# Side-chain changes in a minibinder against NreC

The site on the oxygen regulatory protein NreC from Cytophagales posed a problem of mixed chemistry: a binder had to cover nonpolar side chains on helices while accommodating nearby charges and polar loop backbone. The starting binder was a 70-residue protein with three helices. All structures and outcomes here were computed, and none was verified experimentally.

Target sequence: MIKILIADDHQLFNDGIKMMLSPEDNIQIVGQVFTGKDVMDAIHRLSPNVVLLDINMPHLNGLEVAAQIMQHHPSLKVIILTMYNDRKFVEDCQKMGVQGYILKNSGVDEVIMAIESVMSDKKYYDPKLTKSTTNNQHTDDFFMKQFQLTKREIEIIGLIGKSYTNEEVADKLFLSIATVKTHRNNINLKLGINKPADLVKFAIENGLS

Starting binder sequence: SRMARKRRKAFKQVFSALIDFLRKNASPEDTENVKKIFSDTLEKTDFGTKKEYSKAFFLLMRLFYYYESQ

Here is the predicted structure of the unmutated complex.
Amino acid sequence: MIKILIADDHQLFNDGIKMMLSPEDNIQIVGQVFTGKDVMDAIHRLSPNVVLLDINMPHLNGLEVAAQIMQHHPSLKVIILTMYNDRKFVEDCQKMGVQGYILKNSGVDEVIMAIESVMSDKKYYDPKLTKSTTNNQHTDDFFMKQFQLTKREIEIIGLIGKSYTNEEVADKLFLSIATVKTHRNNINLKLGINKPADLVKFAIENGLS
Amino acid sequence: SRMARKRRKAFKQVFSALIDFLRKNASPEDTENVKKIFSDTLEKTDFGTKKEYSKAFFLLMRLFYYYESQ
Repeated sequence: MIKILIADDHQLFNDGIKMMLSPEDNIQIVGQVFTGKDVMDAIHRLSPNVVLLDINMPHLNGLEVAAQIMQHHPSLKVIILTMYNDRKFVEDCQKMGVQGYILKNSGVDEVIMAIESVMSDKKYYDPKLTKSTTNNQHTDDFFMKQFQLTKREIEIIGLIGKSYTNEEVADKLFLSIATVKTHRNNINLKLGINKPADLVKFAIENGLS
Repeated sequence: SRMARKRRKAFKQVFSALIDFLRKNASPEDTENVKKIFSDTLEKTDFGTKKEYSKAFFLLMRLFYYYESQ
């Protein structure tokens, strides 16, 4: 029985991970915390084998929490679960000796594989690098031709499918928020889509995210 | 199968949490759109297959994160 503590300030995502893992007979969610301040007390009280830890929690960020865990509980396995595919964060986690690093846009199979790997004293760092986020060129060319989408529009669809906000898209692509909104309006017209959830679904189902 | 029933139950629980959130934080139109996506996904997914369960859950978690981040 692998005892899991989930630490993530996004309550829906935190609850979702618990529910996603509930069918697994060898996994038990022993607790959930929603702020970094509560993590160390929860570890003491619940004695987990693995912590699924978000790096963006209130009061104490996840990297600081990971450092405290490594210092005070060196046999506890830590898996960072985050939206950020940032080389600096990955390098910081590796330097600390953090056992796992996976993206929140990973599937349930990847989460389970990470848990099993760290429990076998292996490290699990998602092999996807910051530079390997682009779709394959055949997929992009097909959608550019069929829907008259520009390369920039394909990039934006992919980021929306990964749940980035307009502000995050603008920052990542070096655009203004106004320009991102203009691109989204054009995408919506070209695809015949006007609901955000349908665009997310389209991106996922068509391999654009 | 027993695993399929467990996974279907977990999927429905995740959906219920998302809908409760959307009723408080999104338009009725967006909420109904997500309900339709759920119904289509529930009908089409073979929950006995781990890969199909992962794909269905992945879609819902992406929608969670999308709406929670807005």

Each variant was made from the current lead, initially the starting binder. Residues belong to the binder unless marked as the target's.

1. With F57M/F64H, the binder was predicted to hold the target about as firmly. M57 still touched target M20, and H64 still touched target L12, suggesting that neither contact required phenylalanine. The current lead was unchanged.

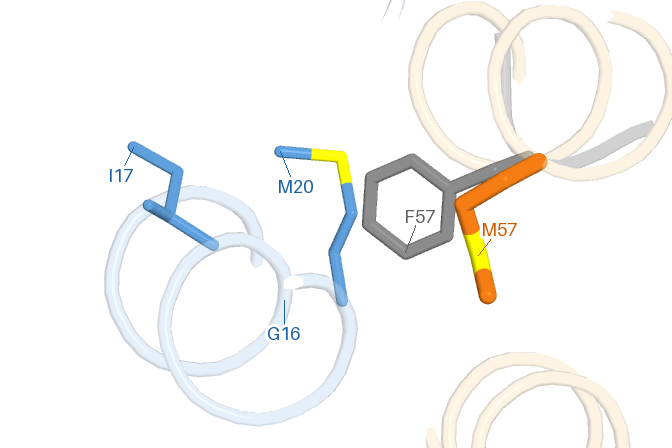
F57M beside target G16, I17 and M20, with the old side chain gray, the new one orange and target residues blue. Each close-up shows one of several predicted models, with close polar atoms joined by dashes; only those that persist from model to model count as bonds in the text.

2. The K50Y/F57V variant roughly kept its predicted affinity and was not adopted. Y50 retained target D109 and added I112, while V57 reached target V108 as well as M20. Gains here and elsewhere may have been offset at R62, which lost contacts including a backbone hydrogen bond to target S163.

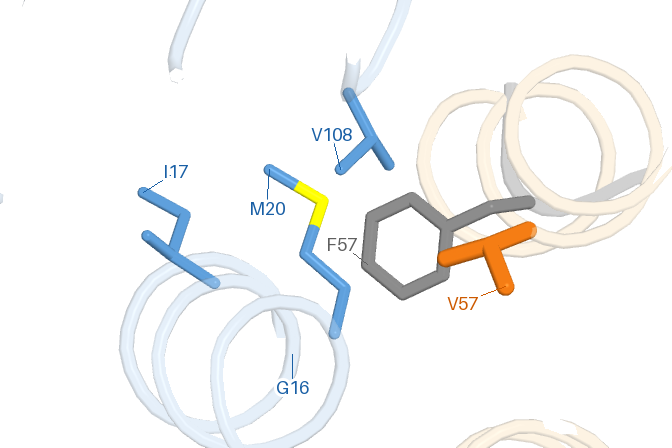
F57V beside target G16, I17, M20 and V108.

3. The S54N/F58L variant was expected to bind on par with the current lead and was set aside. N54 kept the hydrogen bond to the backbone of target V108 and added bonds to target D109. The smaller L58 exchanged target N105 and I204 for G107, and Y65 and Y66 lost contacts, possibly cancelling any benefit.

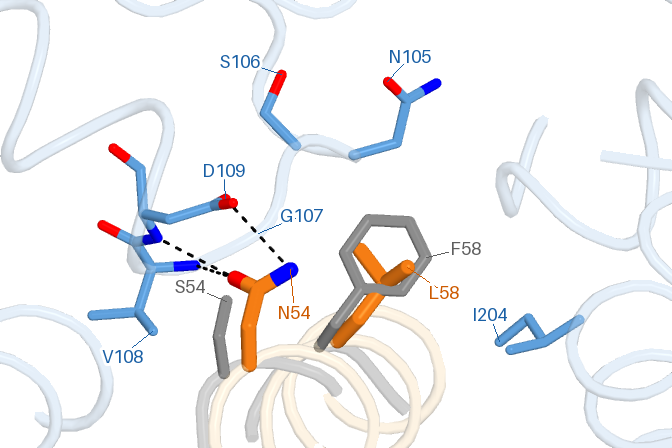
S54N/F58L beside target residues N105 to D109 and I204.

4. Adding R7K/Y66M made predicted binding weaker, so both mutations were dropped. R7 had rested against target P23, and the Y66 ring against target S163, P196 and V200. The variant could not be placed reliably on the target, leaving no new contacts to explain the loss.

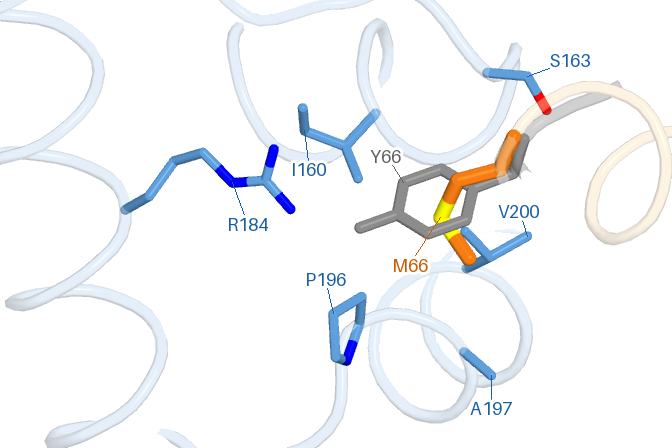
Y66M beside target S163, R184, P196 and V200.

5. By the model's reckoning, F57M/F58K was a far stronger binder, and it became the current lead. M57 stayed against target M20. Whereas F58 had met target N105, S106 and I204, K58 touched target G107, and K55 and L59 now reached target I204. A flexible, charged side chain may have suited this polar loop better than phenylalanine or leucine, but neither mutation was tested alone.

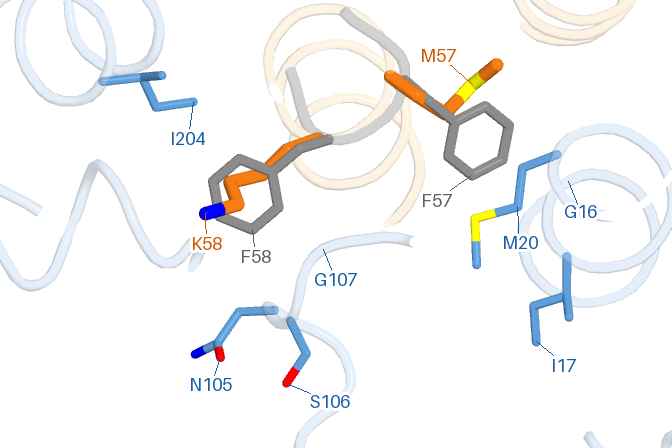
F57M/F58K beside target M20, N105, S106, G107 and I204.

6. With V14Q/E68S, the modelled binder held the target far less firmly and was discarded. Q14 preserved the contact with target M19. E68 had lain against target H10 and L12 and hydrogen-bonded to the backbone of target Q11, L12 and F13, whereas S68 only grazed target L12. Carboxylates suit the free backbone NH groups at the start of a helix, and serine was probably too short to substitute.

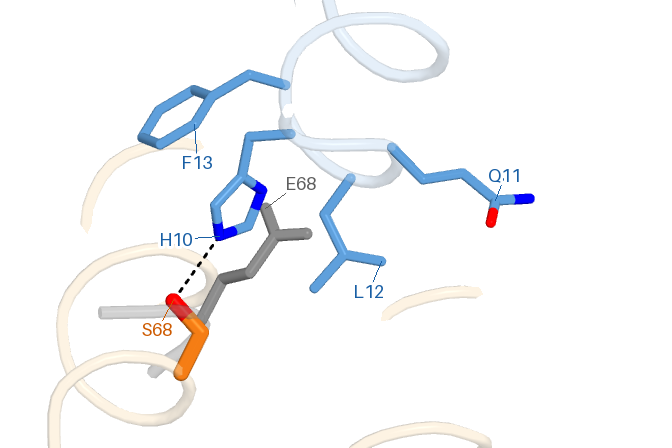
E68S beside target H10, Q11, L12 and F13.

7. The K6N/E68L variant lost predicted affinity and was not kept. N6 remained against target P23 but gave up the salt bridge to target D25. L68 touched target L12, yet its nonpolar side chain could not accept the hydrogen bonds that glutamate had. Either loss could have contributed.

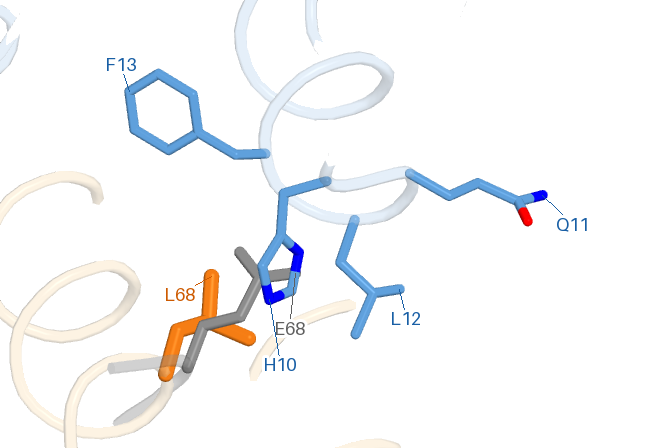
E68L beside target H10, Q11, L12 and F13.

8. The F64V/S69T variant was expected to bind far more strongly and became the current lead. V64 kept target L12 and traded target G16 for F13. T69 met target H10, where S69 had only brushed target T165. Y65 also regained target H10, and Y66 hydrogen-bonded to target R184, suggesting that the pair let the end of helix 3 settle more closely.

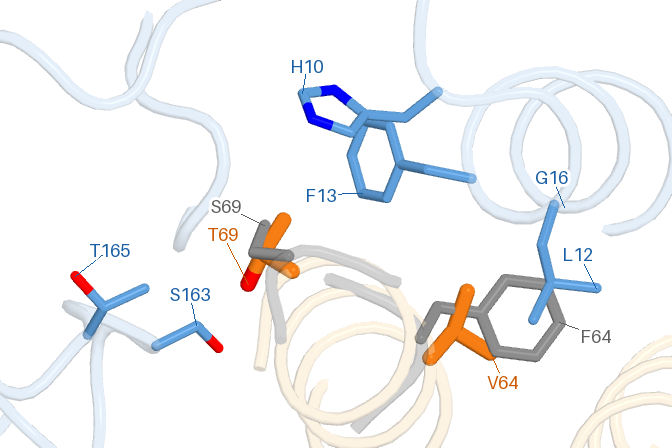
F64V/S69T beside target H10, L12, F13, G16 and T165.

9. Adding N33H/R62S made predicted binding tighter, and both mutations were carried forward. H33 preserved the contact with target K195 and the hydrogen bond to target D198, against which it now also packed. S62 kept only target I204, giving up hydrogen bonds to target N105, G161, S163 and S209. The contacts did not readily explain a net gain.

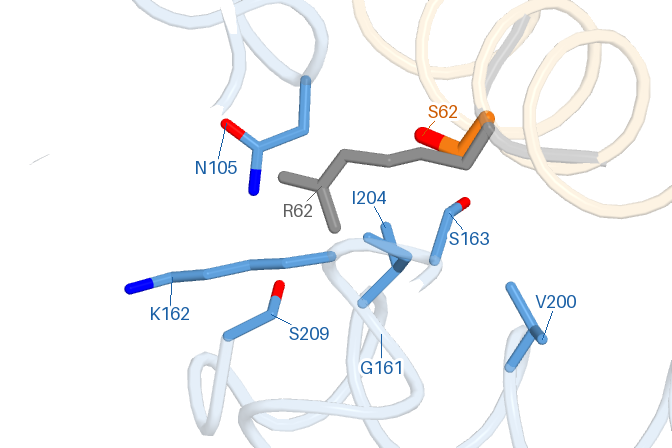
R62S beside target N105, G161, S163, I204 and S209.

10. The model rated L59V/T69S about as good a binder as the current lead, which was retained. V59 still reached target K201 and I204, while S69 barely met target H10. Tolerance of this reversion hinted that F64V mattered more in variant 8, although the accompanying mutation left that uncertain.

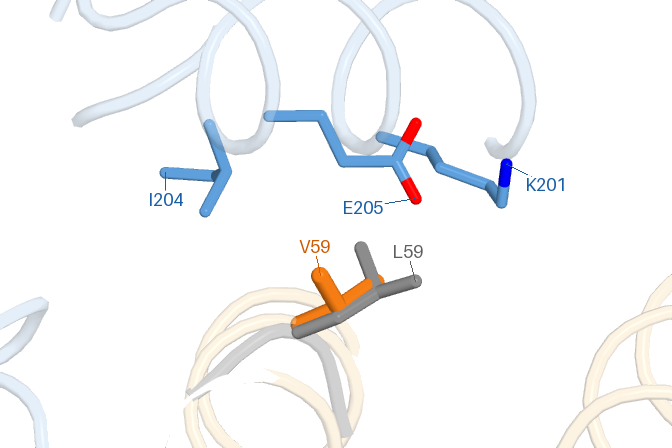
L59V beside target K201, I204 and E205.

11. With A10Y/F21V, the binder was predicted to hold the target far less firmly and was discarded. Y10 extended beyond target P23 to M19 and S22, and V21 still touched target L12. However, L59 lost target I204 and M61 lost target M20, so the bulky tyrosine, the smaller valine or both may have shifted helix 3.

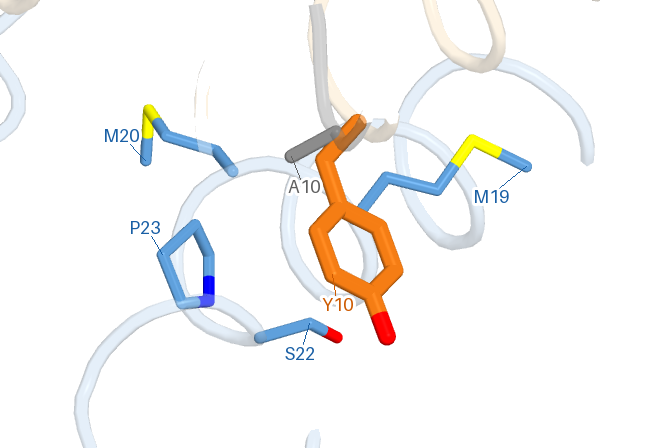
A10Y beside target M19, M20, S22 and P23.

12. The K58R/S62T variant roughly kept its computed affinity and was not adopted. R58 preserved lysine's charge and packing and added a hydrogen bond to the backbone of target N105. T62 gained contact with target N105 and a backbone hydrogen bond to target S163. These bonds may merely have replaced bonds to water.

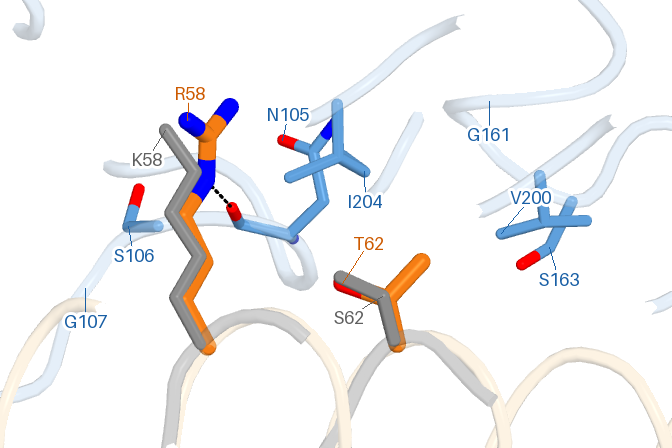
K58R/S62T beside target N105, S106, G107, S163 and I204.

13. The F21Y/S62T variant was expected to match the current lead, which stayed in place. Y21 maintained an aromatic contact with target L12. T62 kept target I204 and again hydrogen-bonded to target S163, without evident benefit.

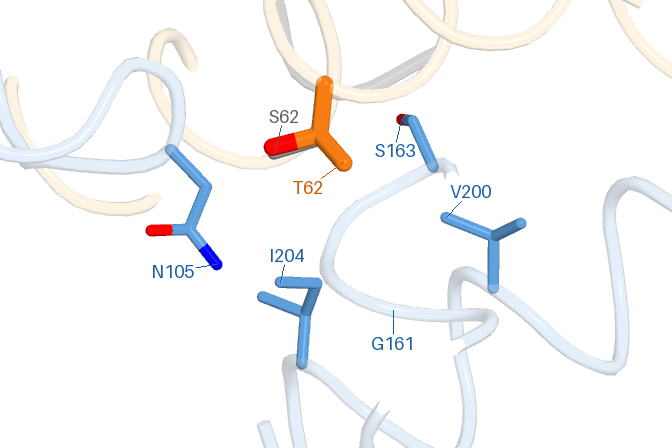
S62T beside target N105, G161, S163, V200 and I204.

14. Adding F21V/D30M weakened predicted binding, and the pair was dropped. V21 still met target L12. D30 had only skimmed target K195 and P196, and M30 made no lasting contact. Both variants containing F21V had fared poorly, suggesting a need for a large ring at position 21, though neither isolated it.

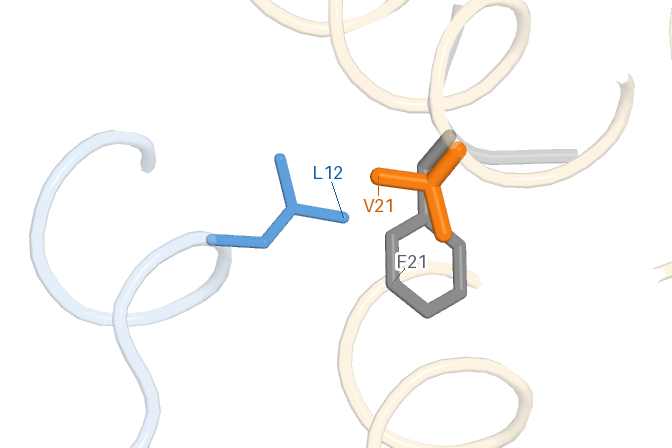
F21V beside target L12.

15. By the model's reckoning, Q13M/M61R was a weaker binder than the current lead and was not kept. M13 retained target M19. M61 had nestled among target F13, G16, I17 and M20; R61 lost target G16 and I17 and hydrogen-bonded to the backbone of target K104 and S106. Placing a charge in this nonpolar patch probably cost more than those bonds returned.

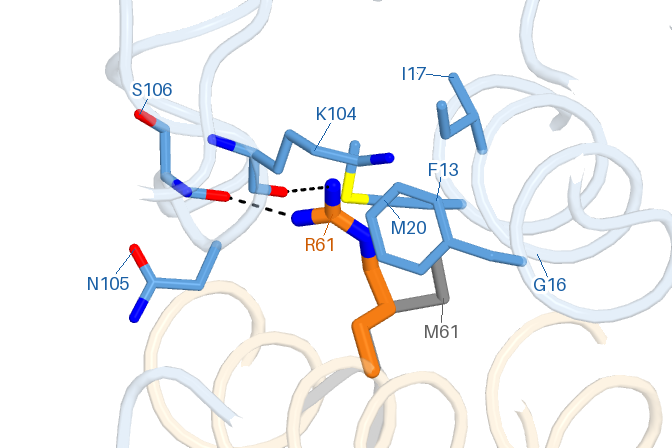
M61R beside target F13, G16, I17, M20, K104 and S106.

16. With Y66L/T69Y, the modelled binder held the target less firmly and was set aside. L66 kept target P196 but lost target V200 and S163, including the backbone hydrogen bond. Y69 stayed against target H10 and added hydrogen bonds to target H10 and K104. These apparently did not make up for the reduced packing, which extended to K58 and M61.

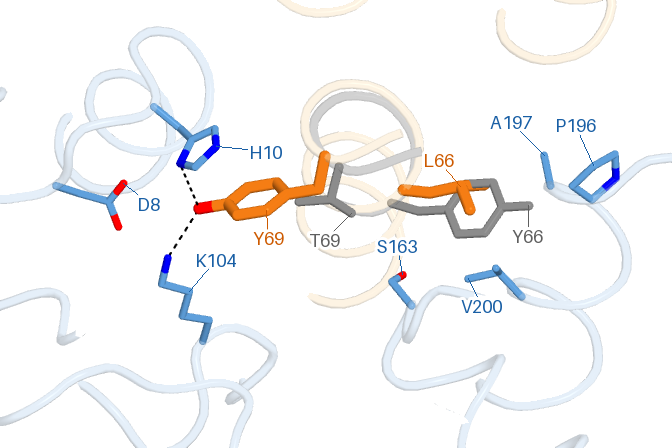
Y66L/T69Y beside target H10, K104, S163, P196 and V200.

The best design was variant 9, which carried N33H/F57M/F58K/R62S/F64V/S69T and was predicted to bind far more strongly than the start, with a confidently modelled interface.

Final binder sequence: SRMARKRRKAFKQVFSALIDFLRKNASPEDTEHVKKIFSDTLEKTDFGTKKEYSKAMKLLMSLVYYYETQ

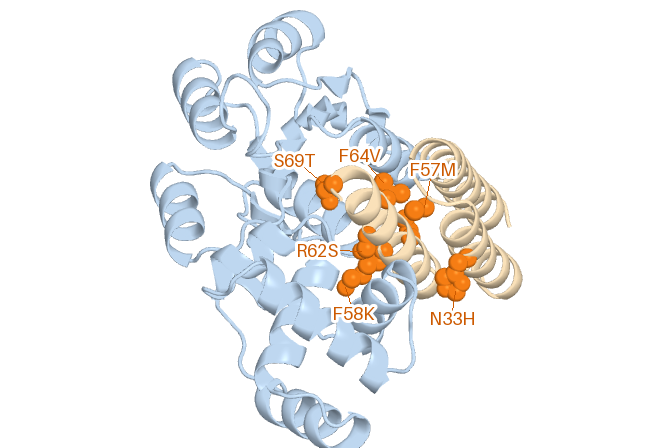
The final complex, with the target pale blue, the binder pale orange and side chains that differ from the start as orange spheres.

The predictions favored an interface carried by helix 3, with nonpolar side chains along its middle. M57, M61 and V64 covered the target helix spanning L12 to M20, while L59 and L63 met the target helix spanning A197 to I204. Near the binder's end, the favored arrangement had tyrosines at 65 and 66 and a glutamate at 68 to accept hydrogen bonds from the target backbone. Lysine or arginine suited position 58, and serine or threonine sufficed at 62 and 69.

On the flanks, the predictions favored a small residue at 10, an aromatic ring at 21, K6 near target D25 and H33 near target D198. They disfavored removing the carboxylate at 68, placing a charge at 61, adding bulk at 10 and replacing the rings at 21 or 66 with aliphatic side chains. Because the mutations came in pairs, each of these preferences remained an inference.